# Changing a minibinder against a putative NUDIX hydrolase

The target is a putative NUDIX family hydrolase from Verrucomicrobiota, and the binder is a three-helix protein of 64 residues.

Target sequence: MKHRISAGAFVLDQDRILLVRHKKEGSYDFWVAPGGGVIGTESLLQAAKREVKEETGIDVEPLRPVCMEEFYDPKTRHIKTWVLCKLEGGCLSVEADEAVQEHIVEARFFSEEEIKKERMDVYPAFIRTKIWEDLAFSQQNIEHIGIHEAKYF

Starting binder: MRTFKEIFKEKVQNEGLDRDEALQAGREILEEMRGEFENEEEYQLVKDYFFTDFSYLYELAKEN

Backbone model:
């Protein structure tokens, strides 16, 4: 069985989190939190930091995992860890080759209220409802979101 | 019954889909398969994964 290990980032600034917009005219238009696969020997926290920089130009301090998504299909176990990150610097830019290749056309910080009102799809979907308590600095638990088998994926 | 990954790979390869076409096709395939997943929570989890790790899934679908 193959294992896919990835990290996503919830980049926090003034009670807002960073989302990137993937858009292709006539095809799709949605927001997603930055992230991607772990490379080489880097940690999950390092992967979250790297992906944010590659996709958005932003420098962050990764603080802690806040939730893990885990499931498997017949060929692969999928593990994605979402990492709370603190904004440290940099300027928002989607001009890097990695962002352009993925059709990332915009990066923006959203409040919880803005996400709840957003009519376009936002991924992961659970950020509309429950993750905001887990982003509080006082929270110490890591939520595990998992199913034992997604047989038809 | 075939899995999403099997259906997606076949469509990407047989139709020669580029990345944008594949993203749209995969979204449509997942929606059509919604009732094949055990429950809504499983559907939303795999849908979140599709959109948050799409580049990997597209490269995987192109492999022979």
């Amino acid at each position: 069985m193959k294992h896919r290990i990835s990290a996503g980032a919830f980049v926090l600034d003034q009670d807002r989190i960073l989302l990137v917009r993937h858009k292709k005219e006539g095809s799709y238009d949605f927001w997603v939190a930055p992230g991607g696969g772990v490379i080489g020997t880097e940690s999950l926290l390092q992967a979250a930091k790297r992906e944010v920089k590659e996709e958005t130009g932003i420098d962050v301090e990764p603080l802690r995992p806040v939730c893990m998504e885990e499931f498997y299909d017949p060929k692969t176990r999928h593990i994605k860890t979402w990492v709370l990150c603190k904004l440290e610097g940099g300027c928002l830019s989607v001009e890097a080759d990695e962002a352009v290749q993925e059709h990332i056309v915009e990066a923006r910080f959203f409040s919880e209220e803005e996400i709840k009102k957003e009519r376009m799809d936002v991924y992961p979907a659970f950020i509309r409802t429950k993750i905001w308590e887990d982003l509080a600095f006082s929270q110490q638990n890591i939520e595990h979101i998992g199913i034992h088998e997604a047989k038809y994926f | 019954m075939r899995t999403f990954k099997e259906i997606f790979k076949e469509k990407v390869q047989n139709e020669g889909l580029d990345r944008d076409e594949a993203l749209q096709a995969g979204r449509e395939i997942l929606e059509e398969m919604r009732g094949e997943f055990e429950n809504e929570e499983e559907y939303q989890l795999v849908k979140d994964y599709f959109f948050t790790d799409f580049s990997y899934l597209y490269e995987l679908a192109k492999e022979n």

The target's site spans several strands and nearby loops and helices. It mixes aromatic residues, including Phe30, Phe71, Tyr123, Tyr152 and Phe153, with charged ones such as Arg4, Lys24 and Glu102.

Every structure and effect on binding here comes from prediction rather than measurement.

## Step 1: Serine in place of Glu42

What does a smaller, uncharged residue do here in helix 3?

Result: Predicted binding is about the same, so the starting design remains the current lead. Glu42 rests against the target's Ile147 and Ala150, while serine finds no lasting partner. Those contacts appear dispensable.

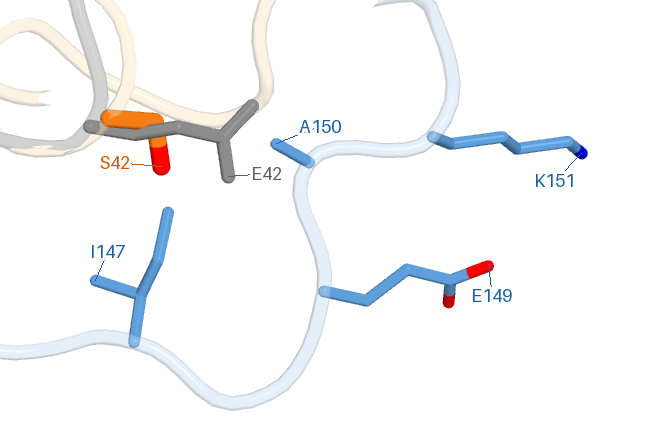
Serine (orange) in place of Glu42 (gray), with target Ile147, Glu149, Ala150 and Lys151 (blue). Dashes in these pictures mark polar contacts in a single prediction; the discussion ignores those that don't recur across predictions.

## Step 2: Phenylalanine in place of Leu30, isoleucine in place of Leu60

What happens with different hydrophobic residues in helices 2 and 3?

Result: The pair is computed to be roughly neutral and is not kept. Leu30 touches target Phe153 and Leu60 grazes target Lys2, but neither replacement holds a target contact. Gains elsewhere, including a hydrogen bond from binder Thr3 to the backbone of target Phe153, may compensate.

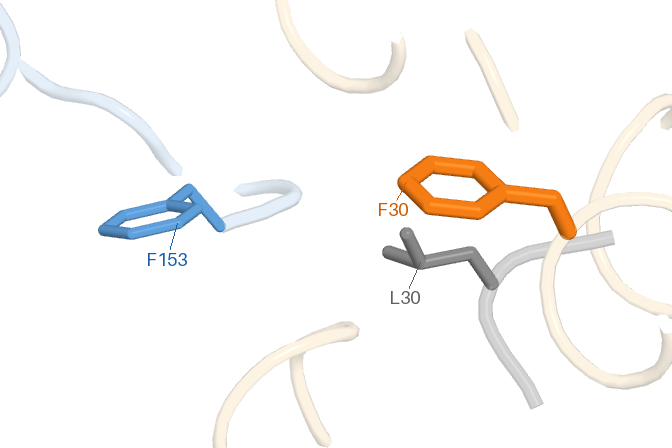
Phenylalanine in place of Leu30, with target Phe153.

## Step 3: Glutamate in place of Phe4, phenylalanine in place of Glu36

What if helices 1 and 2 trade a ring and a charge?

Result: The variant is a far poorer predicted binder. Phe4 lies against target Phe153, and its backbone hydrogen-bonds to that of target Tyr152 and Phe153. Glu36 only brushes that tyrosine. The variant cannot be placed reliably; losing the ring is a plausible cause, but the changes are not separated.

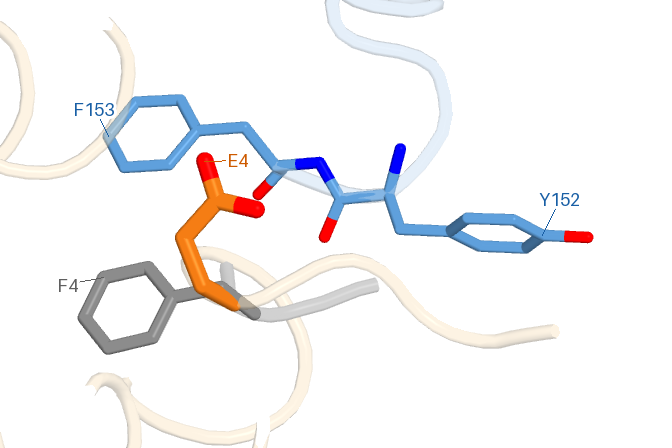
Glutamate in place of Phe4, overlaid on the earlier pose with target Tyr152 and Phe153.

## Step 4: Tyrosine in place of both Leu45 and Asp53

How does helix 3 respond to two more rings?

Result: It is predicted to bind much worse. Leu45 fits against target Glu69, Phe71 and Ile147, and Asp53 forms a salt bridge with target Arg4. No dependable complex emerges with the tyrosines, perhaps through crowding, the lost charge pair, or both.

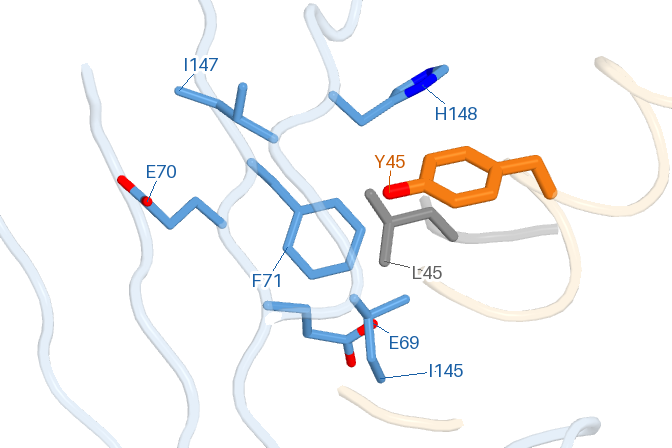
Tyrosine in place of Leu45, with target Glu69, Phe71 and Ile147.

## Step 5: Valine in place of Glu42

What does a branched, nonpolar residue do early in helix 3?

Result: The change is computed to be strongly unfavorable, leaving the binder's placement uncertain. Serine gives up the contacts with target Ile147 and Ala150 harmlessly, so valine itself is the likely problem. It is a weak helix former, and this position may prefer polarity.

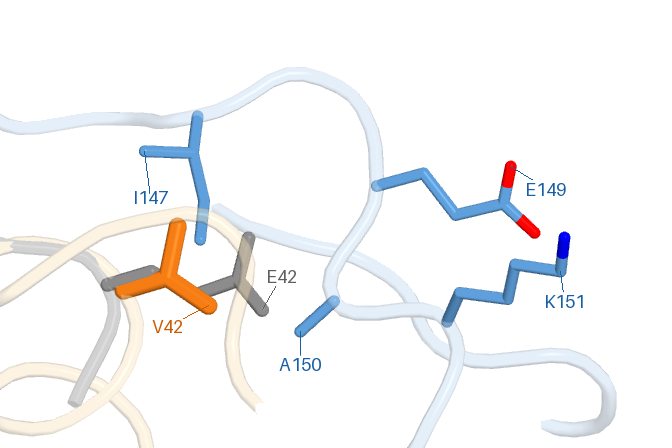
Valine in place of Glu42, overlaid on the earlier pose with target Ile147 and Ala150.

## Step 6: Histidine in place of Arg19

How does a compact ring compare with arginine in helix 2?

Result: Predicted binding is essentially unchanged, and arginine stays. Arg19 touches target Glu102 and hydrogen-bonds to its backbone. Histidine leans on target His103 instead, while binder Ser55 gains a hydrogen bond to target Glu102, apparently an even trade.

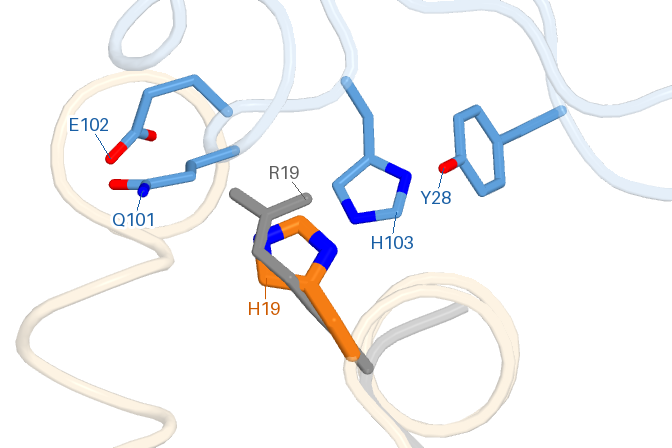
Histidine in place of Arg19, with target Glu102 and His103.

## Step 7: Methionine in place of Arg2, phenylalanine in place of Glu42

What if charges in the opening loop and helix 3 become hydrophobic?

Result: This design is predicted to bind far worse. Arg2 only skims target Tyr152, Glu42 meets target Ile147 and Ala150, and their replacements cannot be located with confidence. A dislike of hydrophobic residues at position 42 would fit the serine and valine results, though methionine may contribute.

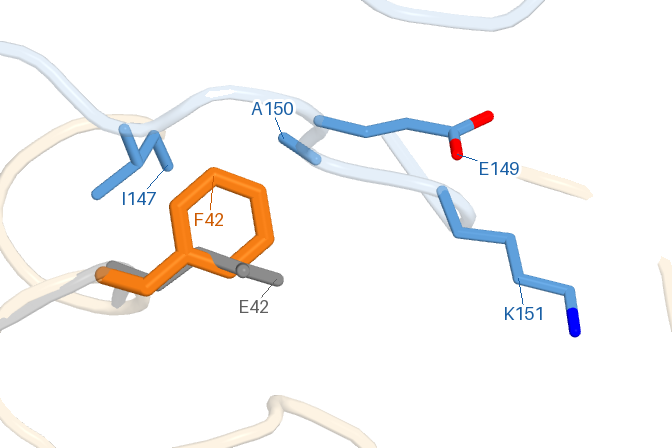
Phenylalanine in place of Glu42, overlaid on the earlier pose with target Ile147 and Ala150.

## Step 8: Phenylalanine in place of Arg27, arginine in place of Phe51

What comes of swapping these residues between helices 2 and 3?

Result: The swap makes a much poorer predicted binder, with no trustworthy arrangement on the target. Phe51 sits against target Phe30 and Tyr123, whereas Arg27 hardly reaches target Ser27 and Tyr28. A flexible, charged chain may suit the aromatic patch badly, but either change could be responsible.

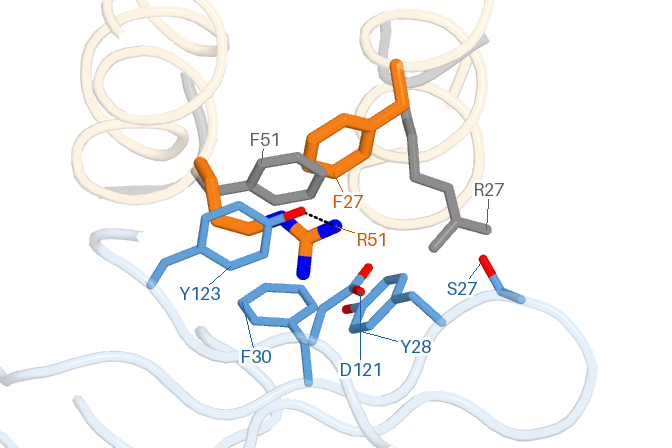
Arginine in place of Phe51 and phenylalanine in place of Arg27, with target Tyr28, Phe30, Asp121 and Tyr123.

## Step 9: Glutamine in place of Leu30

How does a polar amide fare in the middle of helix 2?

Result: Glutamine is computed to be highly unfavorable. Leucine contacts target Phe153, while the variant has no clear binding mode. Since phenylalanine is tolerated without that contact, position 30 may need hydrophobicity mainly to support the binder's fold.

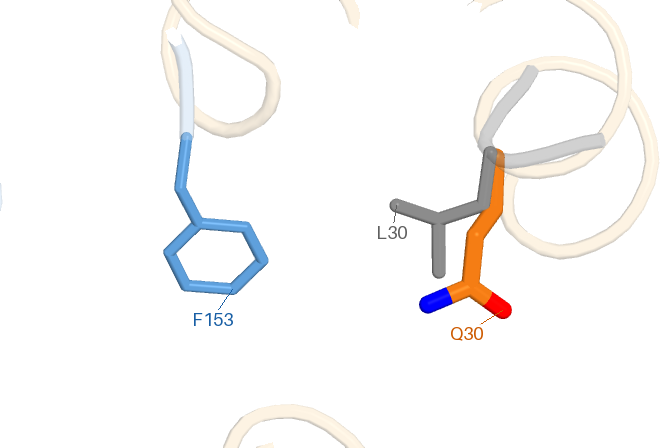
Glutamine in place of Leu30, overlaid on the earlier pose with target Phe153.

## Step 10: Leucine in place of Phe51

What if this helix 3 residue is hydrophobic but not aromatic?

Result: The design is predicted to bind worse. Leucine still reaches target Phe30 and Tyr123, though binder Lys5 loses its packing against target Asp73. A flat ring probably matches those aromatic neighbors better than a branched chain.

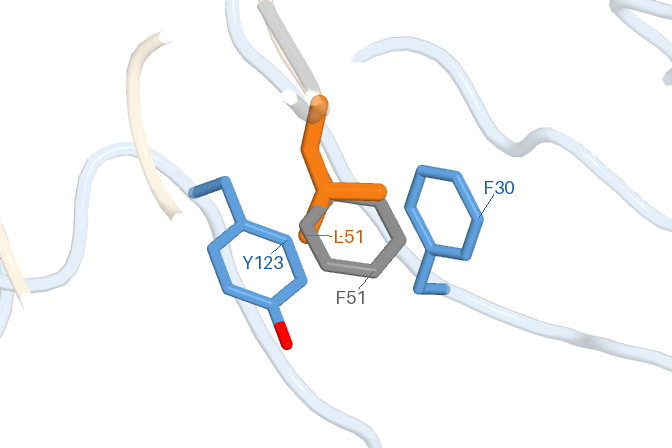
Leucine in place of Phe51, with target Phe30 and Tyr123.

## Step 11: Proline in place of Tyr49

What is the effect of proline within helix 3?

Result: A far poorer predicted binder results, without a credible complex. Tyr49 nestles among target Phe71, His78 and Phe153 and hydrogen-bonds to the histidine. Proline removes both ring and hydroxyl and, lacking a backbone NH, probably distorts the helix too.

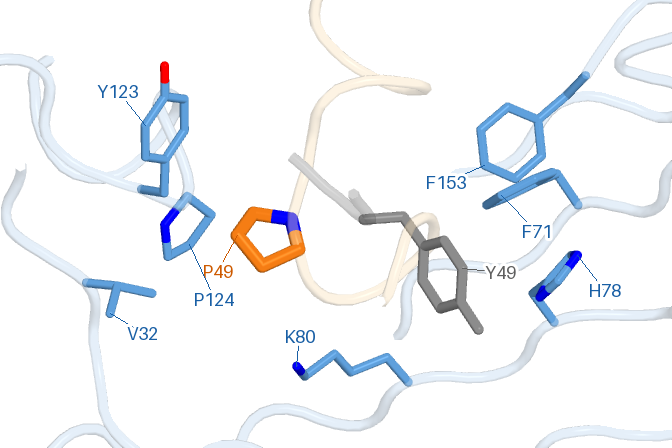
Proline in place of Tyr49, overlaid on the earlier pose with target Phe71, His78 and Phe153.

## Step 12: Lysine in place of Met1, arginine in place of Glu36

What does positive charge do at the N-terminus and in helix 2?

Result: Together the changes are computed to be very unfavorable. Met1 lies against target Tyr152, which Glu36 scarcely reaches. The variant's position is unresolved, and these modest contacts do not explain so large an effect.

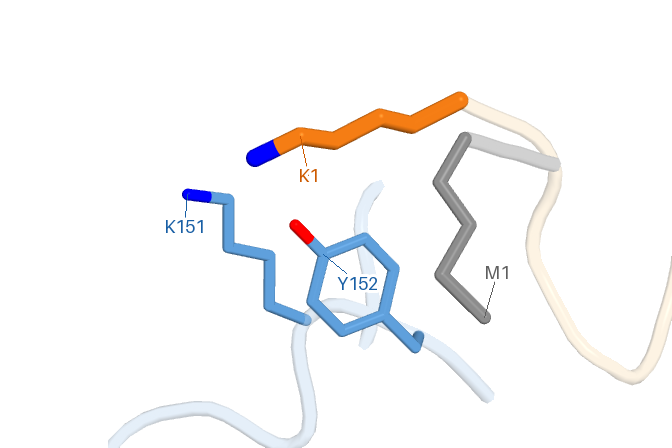
Lysine in place of Met1, overlaid on the earlier pose with target Lys151 and Tyr152.

## Step 13: Lysine in place of Leu23, serine in place of Thr52

How do more polar residues fare in helices 2 and 3?

Result: The variant is predicted to bind worse. Lysine keeps leucine's contacts with target Tyr28 and Phe30 and adds a hydrogen bond to target His22. Serine still hydrogen-bonds to target Lys80 but loses threonine's packing against target Val32, Trp82 and Tyr123. The missing methyl group is a reasonable suspect, although it is not tested alone.

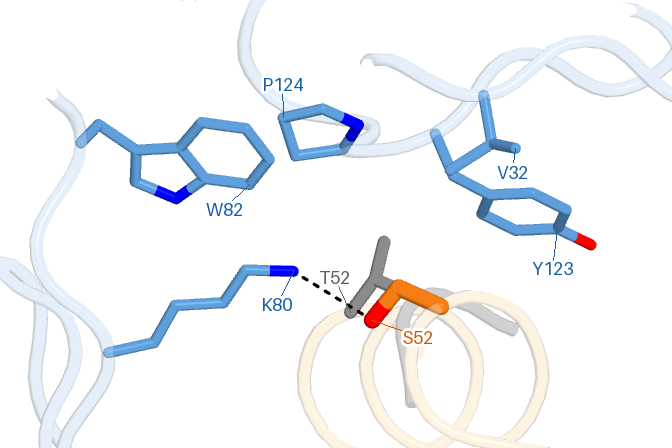
Serine in place of Thr52, with target Val32, Lys80, Trp82 and Tyr123.

## Step 14: Tyrosine in place of Arg19, glutamate in place of Lys47

What if positive residues in helices 2 and 3 become a ring and an acid?

Result: This is a better predicted binder and becomes the current lead. Tyr19 rests on target Glu102 without arginine's hydrogen bond. Glu47 keeps lysine's contact with target Tyr123 and adds a hydrogen bond, as a carboxylate readily does with a tyrosine hydroxyl. Binder Asp53 also gains a salt bridge to target Lys80. Either change could account for the benefit.

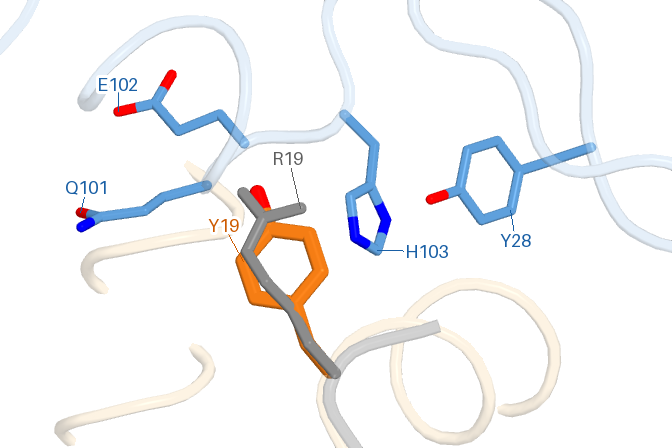
Tyrosine in place of Arg19, with target Tyr28, Glu102 and His103.

## Step 15: Asparagine in place of Val46

How does a small amide compare with valine in helix 3?

Result: The change is computed to be about neutral and is left behind. Both residues touch target Phe153, and binder Leu30 and Phe50 gain contact with that ring, possibly offsetting the added polarity.

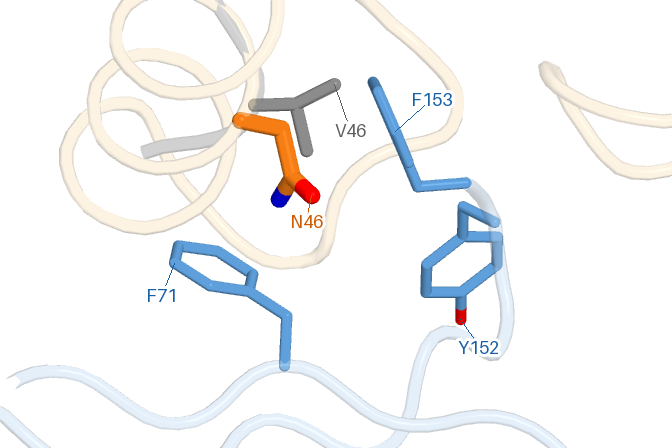
Asparagine in place of Val46, with target Phe71, Tyr152 and Phe153.

## Step 16: Proline in place of Asp20

What is the effect of proline near the start of helix 2?

Result: The design is predicted to bind better, and proline joins the current lead. Asp20 makes a salt bridge with target Lys24 and hydrogen bonds with target Tyr28 and His103; proline simply packs against these residues. Binder Arg27 gains a salt bridge to target Asp121, while Asp53 loses its bridge to target Lys80. Proline often suits a helix's first turn, so it may steady the backbone while offering a nonpolar surface.

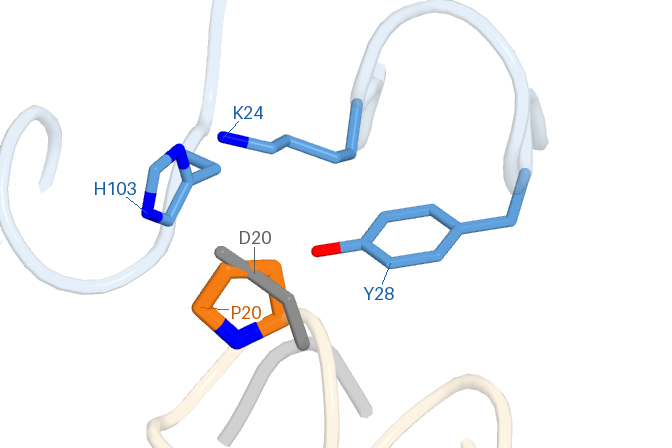
Proline in place of Asp20, with target Lys24, Tyr28 and His103.

## Step 17: Tryptophan in place of Thr3, threonine in place of Tyr49

What happens with a larger residue in the opening loop and a smaller one in helix 3?

Result: The combination is predicted to bind much worse, and its placement is unreliable. Thr3 adjoins target Tyr152 and Phe153, where tryptophan may be too bulky. Threonine probably cannot match Tyr49's reach to target Phe71, His78 and Phe153. That fits the Step 11 result, without isolating the cause.

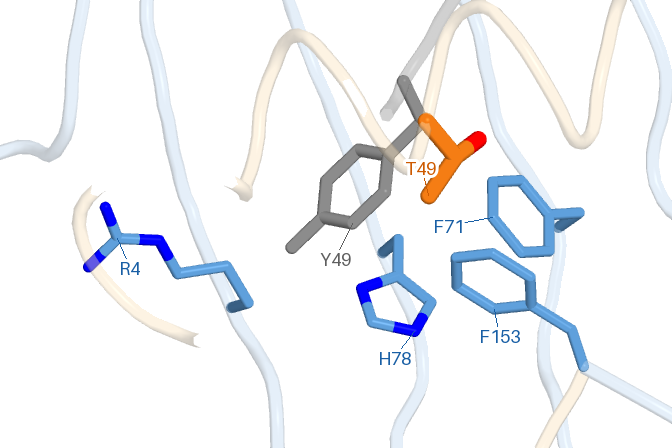
Threonine in place of Tyr49, overlaid on the earlier pose with target Phe71, His78 and Phe153.

## Step 18: Histidine in place of Phe51

How does a smaller, polar ring fare at this helix 3 position?

Result: Histidine is computed to be favorable and is kept. It meets target Phe30 and Tyr123, as phenylalanine does. Binder Glu47 and Tyr49 pick up hydrogen bonds to target Tyr123 and Arg4, respectively, while binder Thr52 loses contact with target Lys80. Alongside leucine and arginine, this suggests a preference for a ring, though histidine's own contacts do not explain its advantage.

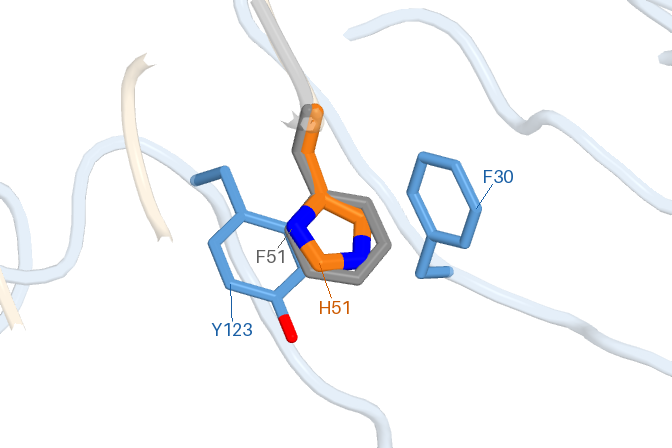
Histidine in place of Phe51, with target Phe30 and Tyr123.

## The resulting design

The best design carries Tyr19, Pro20, Glu47 and His51. It is a far better predicted binder than the start, with a confidently modelled interface.

Final binder: MRTFKEIFKEKVQNEGLDYPEALQAGREILEEMRGEFENEEEYQLVEDYFHTDFSYLYELAKEN

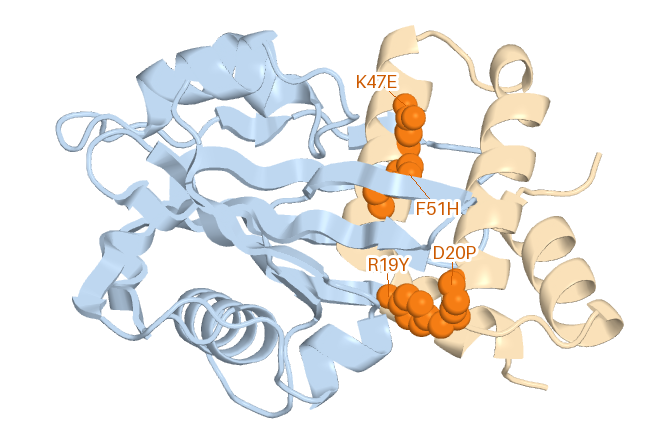
The final complex, with the target pale blue, the binder pale orange and changed side chains as orange spheres.

## What this target wants

The predictions favor a binder that holds the target's terminal Tyr152 and Phe153 through backbone hydrogen bonds from Phe4 and Lys5, and lays helix 3 across the aromatic surface. In that helix they favor tyrosine at 49, a ring at 51 (histidine is the best tried) and probably threonine at 52. Leu45 and Asp53 also look worth keeping, though they are only changed together. Proline is favored at binder position 20, as is the pairing of Tyr19 with Glu47.

The predictions argue against hydrophobic residues at binder position 42, a polar residue at 30 and proline at 49. With less certainty, they also discourage replacing Phe4 or Phe51 with a charged side chain.